# Antibody substitutions at the surface of a bacterial enamine/imine deaminase

The target is a bacterial enamine/imine deaminase: MSKKQAFGASHVPLSPAVRAGDTVYISGQVPMGADGKIVDGGIEVQTAQVLENIKAALALAGASMEDVVKTTIWLEDARDFGRMNAIYATYFPKDPPARTTVESRLMIDIKIEIEAIAYAPQK

The starting antibody Fv, with heavy (H:) and light (L:) chains each numbered sequentially, is: VH: QVQLVQSGAEVKKPGASVKVSCKAFGYTLTNFFIHWVRQAPGQGLEWVGWILFKNGLTRYAQKFQGRVTMTRDTSISTAYMELSRLRSDDTAVYYCARPKSPEDFGILHYWGQGTMVTVSS VL: DIQMTQSPSSVSASVGDRVTIACQASQSIYDDLNWYQQRPGKAPQLLIYKATSLQSGVPSRFSGSGSGTDFTLTINSLQPEDFATYYCQQNYYAEFTFGGGTKLEIK

All structures and binding outcomes described here are computed predictions, not measurements.

## The heavy-chain loops and their light-chain neighbors

Step 1 changes H:His109 to Ala in CDR-H3 and L:Phe96 to Leu in CDR-L3. Neither original residue touches the target consistently. The pair is predicted to be beneficial and becomes the baseline, the best design so far, on which further substitutions are built. The new residues also lack lasting contacts, while H:Arg59 stops packing against target Thr90 and H:Glu103 against target Gly42. These contacts do not explain the gain.

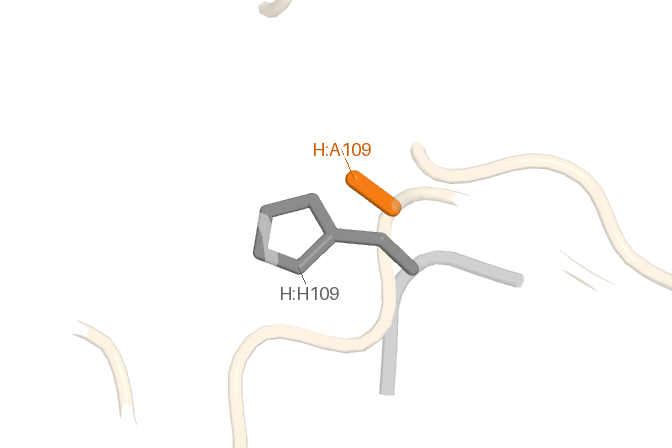
H:His109 to Ala is shown with the old side chain in gray and the new in orange; target residues, blue in close-ups, are too distant to appear. Here and below, any dashes link polar atoms that lie close in one sampled model; some don't hold up in repeat predictions, and the text doesn't count them.

Step 2 changes H:Trp50 to Leu and H:Asn55 to Tyr in CDR-H2. The tryptophan rests against target Ile87, and the asparagine hydrogen-bonds to target Tyr91. The result is predicted to be strongly deleterious, so the baseline stays. The antibody can no longer be placed reliably on the target. Leucine may cover too little of Ile87, or tyrosine may crowd the helical surface.

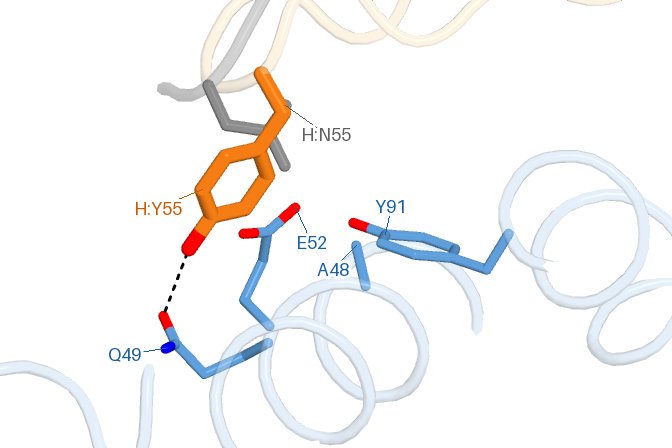
H:Asn55 to Tyr is shown with target Ala48, Gln49, Glu52 and Tyr91.

Step 3 changes H:Pro102 to Tyr and H:Phe105 to His in CDR-H3. The proline shares a backbone hydrogen bond with target Gly42, and the phenylalanine lies against target Glu44. This pair is predicted to be strongly deleterious and is dropped. No dependable bound structure emerges. Removing proline could loosen the loop, and histidine offers a smaller, more polar packing surface, but their effects cannot be separated.

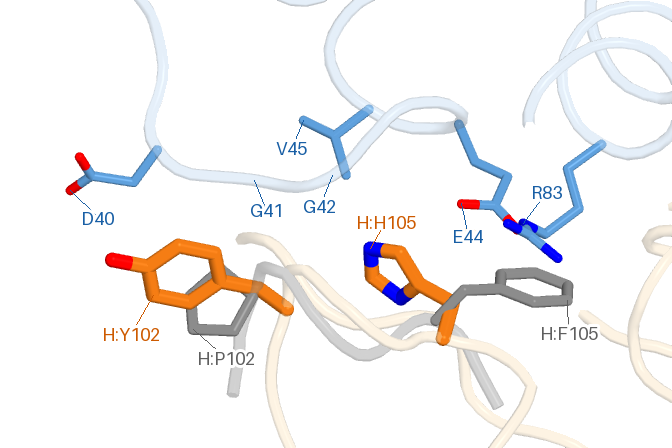
H:Pro102 to Tyr and H:Phe105 to His are shown with target Asp40, Gly41, Gly42, Glu44, Val45 and Arg83.

Step 4 changes H:Phe33 to Tyr in CDR-H1, where the ring contacts target Glu44, Val45 and Ile87. This single substitution is predicted to be strongly deleterious and is not kept. The binding geometry becomes uncertain. Tyrosine adds only a hydroxyl, which suggests that this largely nonpolar patch lacks either the room or a hydrogen-bonding partner for it.

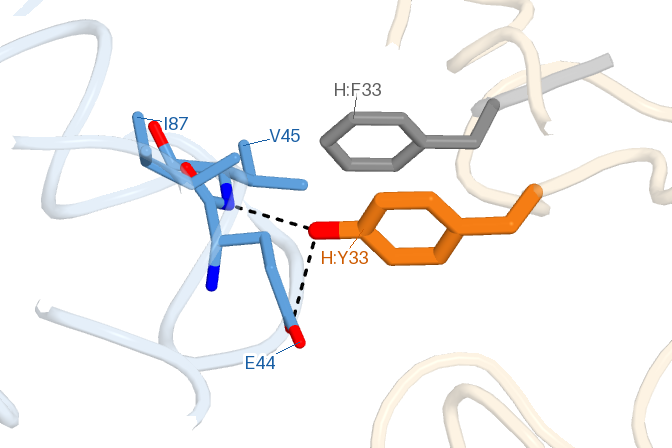
H:Phe33 to Tyr is shown with target Glu44, Val45 and Ile87.

Step 5 changes H:Phe105 to Tyr, altering the CDR-H3 ring that lies against target Glu44. The effect is predicted to be strongly deleterious, and phenylalanine stays. With no trustworthy model of the complex, the cause is unclear. A phenyl ring can cover the nonpolar stem of a glutamate, and an added hydroxyl may disturb that fit.

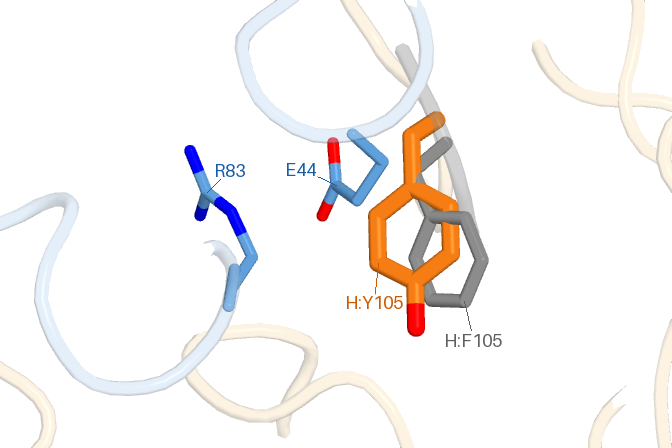
H:Phe105 to Tyr is shown with target Glu44 and Arg83.

Step 6 changes H:Lys100 to Pro and H:Pro102 to Thr. The lysine has no persistent target contact, while the original proline makes the backbone bond to target Gly42. Predicted to be strongly deleterious, the pair is discarded. The antibody's position is unresolved. Proline restricts backbone angles, so moving it along CDR-H3 could reshape the loop.

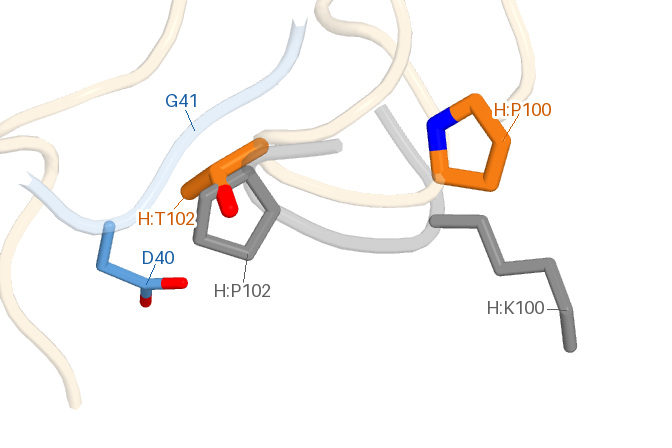
H:Lys100 to Pro and H:Pro102 to Thr are shown with target Asp40 and Gly41.

Step 7 changes H:Asn31 to Thr in CDR-H1 and L:Asp32 to Gln in CDR-L1. The asparagine sits against target Asp40, and the aspartate grazes target Arg83. Together they are predicted to be strongly deleterious, and the baseline holds. The new contacts cannot be read with confidence. Branched threonine may fit poorly beside the target loop, or glutamine may forfeit an attraction to the positive arginine.

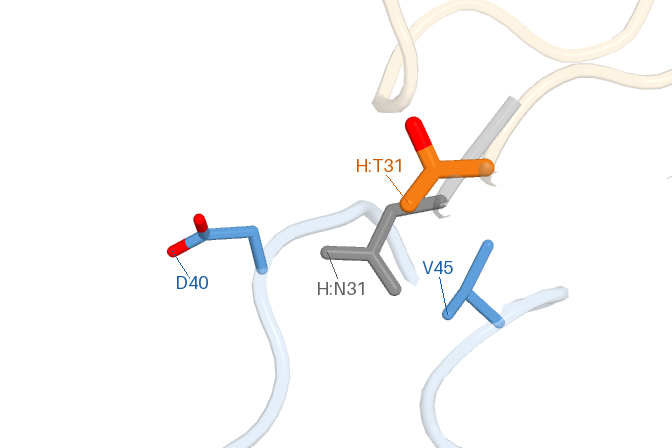
H:Asn31 to Thr is shown with target Asp40 and Val45.

## The target helices and the adjoining loop

Step 8 changes H:Asn55 to Leu and, in CDR-L3, L:Ala94 to Gly. The asparagine hydrogen-bonds to target Tyr91, and the alanine contacts target Ala86. The combination is predicted to be beneficial and becomes the baseline. H:Leu55 now rests against target Ala48 and Glu52, L:Gly94 only brushes Ala86, and H:Asn31 gains contact with target Val45. Nonpolar packing along the helix may outweigh the lost hydrogen bond, although neither substitution is tested alone.

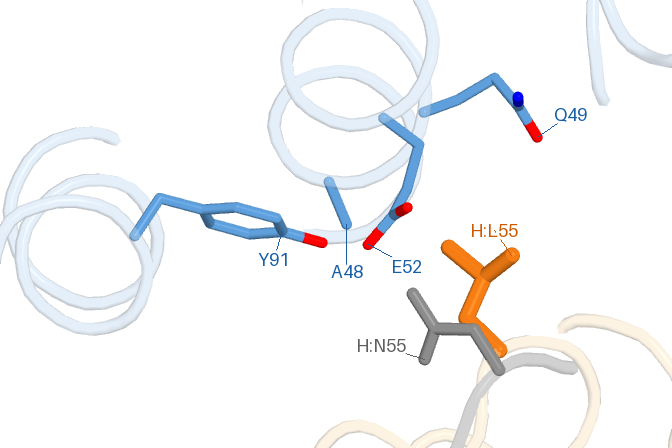
H:Asn55 to Leu is shown with target Ala48, Gln49, Glu52 and Tyr91.

Step 9 changes H:Lys100 to Arg, at a position without regular target contact. The substitution is predicted to be neutral and is not adopted. Arginine keeps the positive charge and likewise finds no lasting partner, which may be why it matters little. Elsewhere, H:Asn31 gains contact with target Asp40 and H:Glu103 forms a salt bridge with target Lys111, so added contacts need not improve a design.

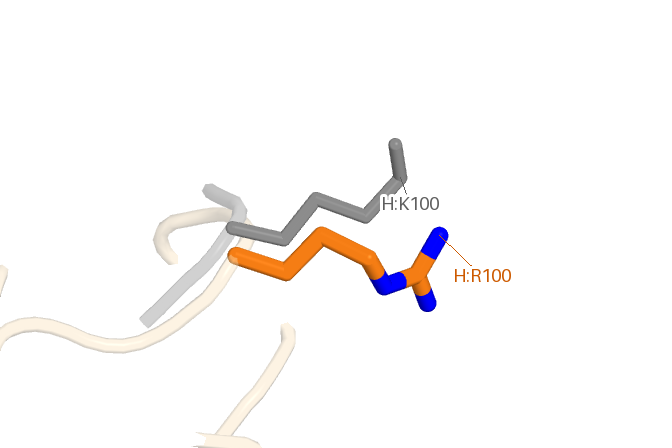
H:Lys100 to Arg is shown with no target residue near enough to draw.

Step 10 combines H:Lys100 to Arg with H:Pro102 to Thr. The lysine lacks a steady partner, while the proline touches target Asp40 and bonds to the Gly42 backbone. This too is predicted to be neutral, leaving the baseline unchanged. Threonine keeps the backbone bond but loses the Asp40 contact, and arginine remains unengaged. Proline therefore seems dispensable at H:102, pointing to H:Pro100 as the likelier problem in step 6, though that baseline differs.

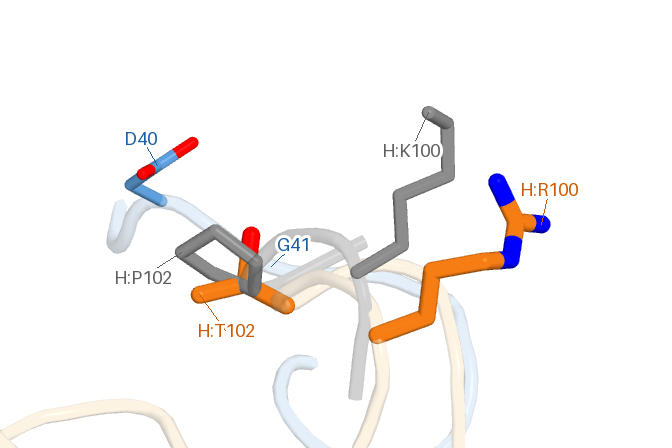
H:Lys100 to Arg and H:Pro102 to Thr are shown with target Asp40 and Gly41.

Step 11 changes H:Glu103 to Arg and L:Tyr92 to Phe. The glutamate lies near target Asp40, another negative charge. The tyrosine hydrogen-bonds to the backbones of target Arg79 and Gly82 and leans on Gly82 and Arg83. The pair is predicted to be deleterious and is set aside. H:Arg103 forms a salt bridge with Asp40 and contacts target Gly41 and Gly42, but L:Phe92 loses the hydrogen bonds and only skims Arg79 and Arg83. H:Phe33 also loses target Val45, while H:Arg59 gains packing with target Ala86 and L:Tyr93 with Gly82. The losses plausibly outweigh the improved charge pairing.

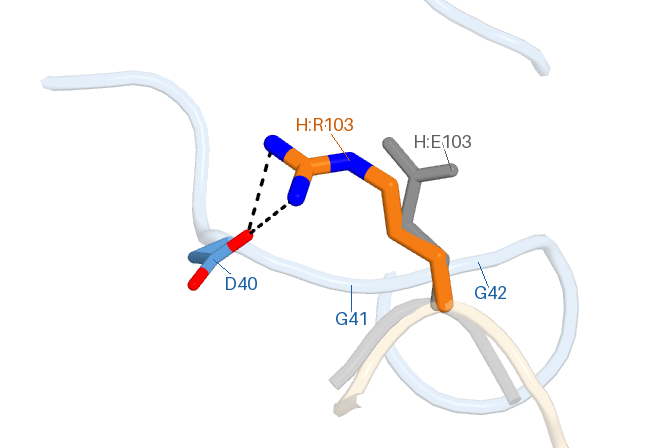
H:Glu103 to Arg is shown with target Asp40, Gly41 and Gly42.

## CDR-H2 and the surrounding loops

Step 12 changes H:Lys54 to Ser and H:Pro102 to Thr. The CDR-H2 lysine makes no sustained target contact, while the proline meets target Asp40 and Gly42. The result is predicted to be beneficial, and both substitutions enter the baseline. Serine has no steady partner either, and threonine preserves the Gly42 bond. H:Asn31 gains target Asp40, H:Leu55 reaches target Gln49, and H:Glu103 adds a backbone hydrogen bond with target Arg83. L:Tyr92 loses its bond to target Gly82 and its Arg83 packing. Since threonine appears neutral in step 10, serine may drive the gain, perhaps by letting CDR-H2 settle against the helix.

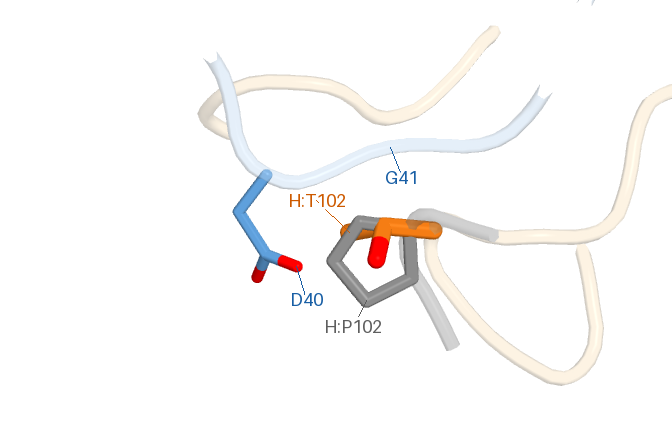
H:Pro102 to Thr is shown with target Asp40 and Gly41.

Step 13 changes H:Trp50 to Thr and H:Leu52 to Val. The tryptophan covers target Ile87, and the leucine lightly touches target Val45 and Ala48. Shrinking both is predicted to be strongly deleterious, and neither change is kept. No reliable binding arrangement is found. As in step 2, losing the broad indole ring is a plausible cause, but it is never removed alone.

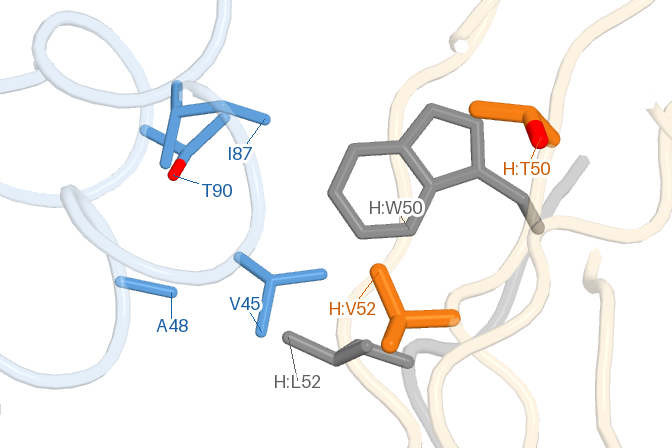
H:Trp50 to Thr and H:Leu52 to Val are shown with target Val45, Ala48, Ile87 and Thr90.

Step 14 changes L:Asn91 to Asp, at a CDR-L3 position with no stable target contact. It is predicted to be beneficial and joins the baseline. Aspartate makes no lasting contact either, but neighboring L:Tyr92 regains target Arg83, while H:Glu103 loses its bond to that residue. Longer-range attraction to the arginine is possible, though the contacts do not establish a cause.

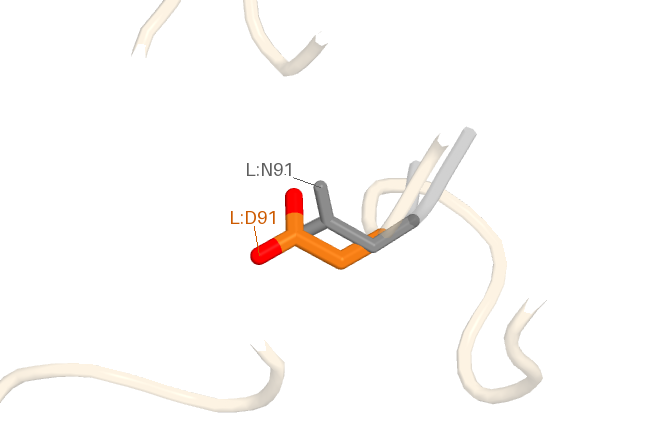
L:Asn91 to Asp is shown with no target residue near enough to draw.

Step 15 changes H:Phe33 to Trp and H:Glu103 to Leu. The phenylalanine contacts target Glu44, Val45 and Ile87, and the glutamate pairs with target Lys111 while lying near Asp40. The outcome is predicted to be strongly deleterious, so the baseline stands. The modelled complex is too uncertain to interpret. Tryptophan may be too bulky, and leucine gives up a salt bridge in removing the repulsion.

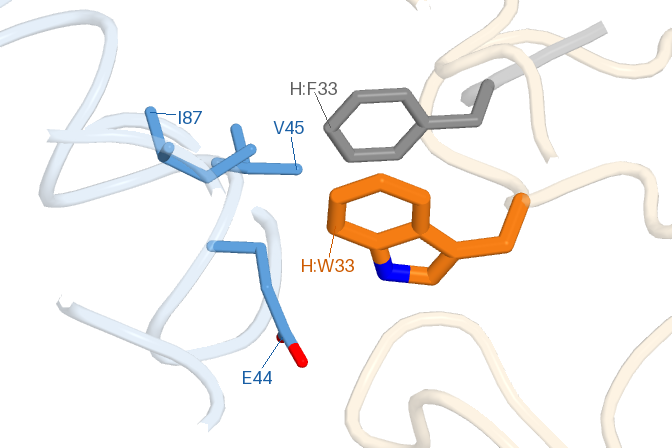
H:Phe33 to Trp is shown with target Glu44, Val45 and Ile87.

Step 16 changes H:Phe33 to Met, replacing the ring that spans target Glu44, Val45 and Ile87. This is predicted to be strongly deleterious and is rejected. Methionine retains only Glu44. H:Asn31 loses target Asp40 and H:Leu55 loses target Gln49 and Glu52, and new contacts from H:Arg59, H:Glu103 and H:Phe105 do not compensate. A flexible nonpolar chain apparently cannot replace the flat ring bridging the target helices.

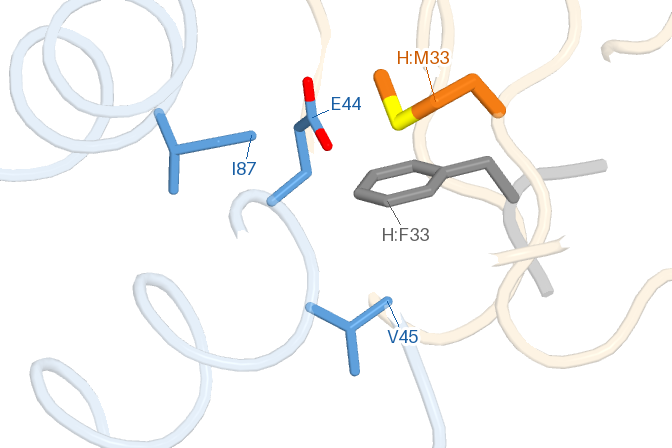
H:Phe33 to Met is shown with target Glu44, Val45 and Ile87.

## The interface as a whole

The best design is the baseline from step 14, predicted to be far better than the start. It carries H:Ser54, H:Leu55, H:Thr102, H:Ala109, L:Asp91, L:Gly94 and L:Leu96.

Its sequence is: VH: QVQLVQSGAEVKKPGASVKVSCKAFGYTLTNFFIHWVRQAPGQGLEWVGWILFSLGLTRYAQKFQGRVTMTRDTSISTAYMELSRLRSDDTAVYYCARPKSTEDFGILAYWGQGTMVTVSS VL: DIQMTQSPSSVSASVGDRVTIACQASQSIYDDLNWYQQRPGKAPQLLIYKATSLQSGVPSRFSGSGSGTDFTLTINSLQPEDFATYYCQQDYYGELTFGGGTKLEIK

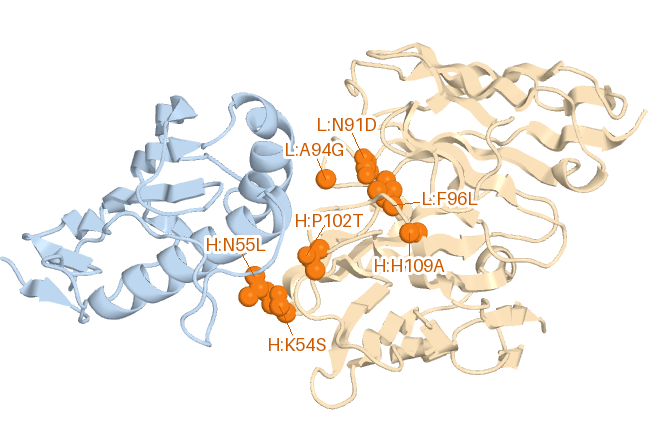
The final complex shows the target in pale blue and the antibody in pale orange, with side chains that differ from the start as orange spheres.

The predictions favor closely fitted aromatic residues against the target helices. The clearest cases are H:Phe33, over target Glu44, Val45 and Ile87, and H:Phe105, against Glu44. Paired substitutions also support H:Trp50 on target Ile87, L:Tyr92 on target Gly82 and Arg83, and aliphatic H:Leu55 along target Ala48, Gln49 and Glu52. H:Leu57 covers target Thr90 and Tyr91, and H:Arg59 bonds to the target Ala86 backbone, though neither is varied.

At the target loop, the favored design uses small polar residues: H:Asn31 and H:Thr102 hydrogen-bond with Asp40, and H:Thr102 keeps the backbone bond to Gly42. Nearby, acidic H:Glu103 pairs with target Lys111. Outside direct contact, the predictions favor aspartate at L:91 and probably serine at H:54.

They argue against adding a hydroxyl to H:Phe33 or H:Phe105, or trading the H:Phe33 ring for a flexible chain. With less certainty, they also discourage enlarging that ring, shrinking H:Trp50, removing the L:Tyr92 hydroxyl and placing proline at H:100.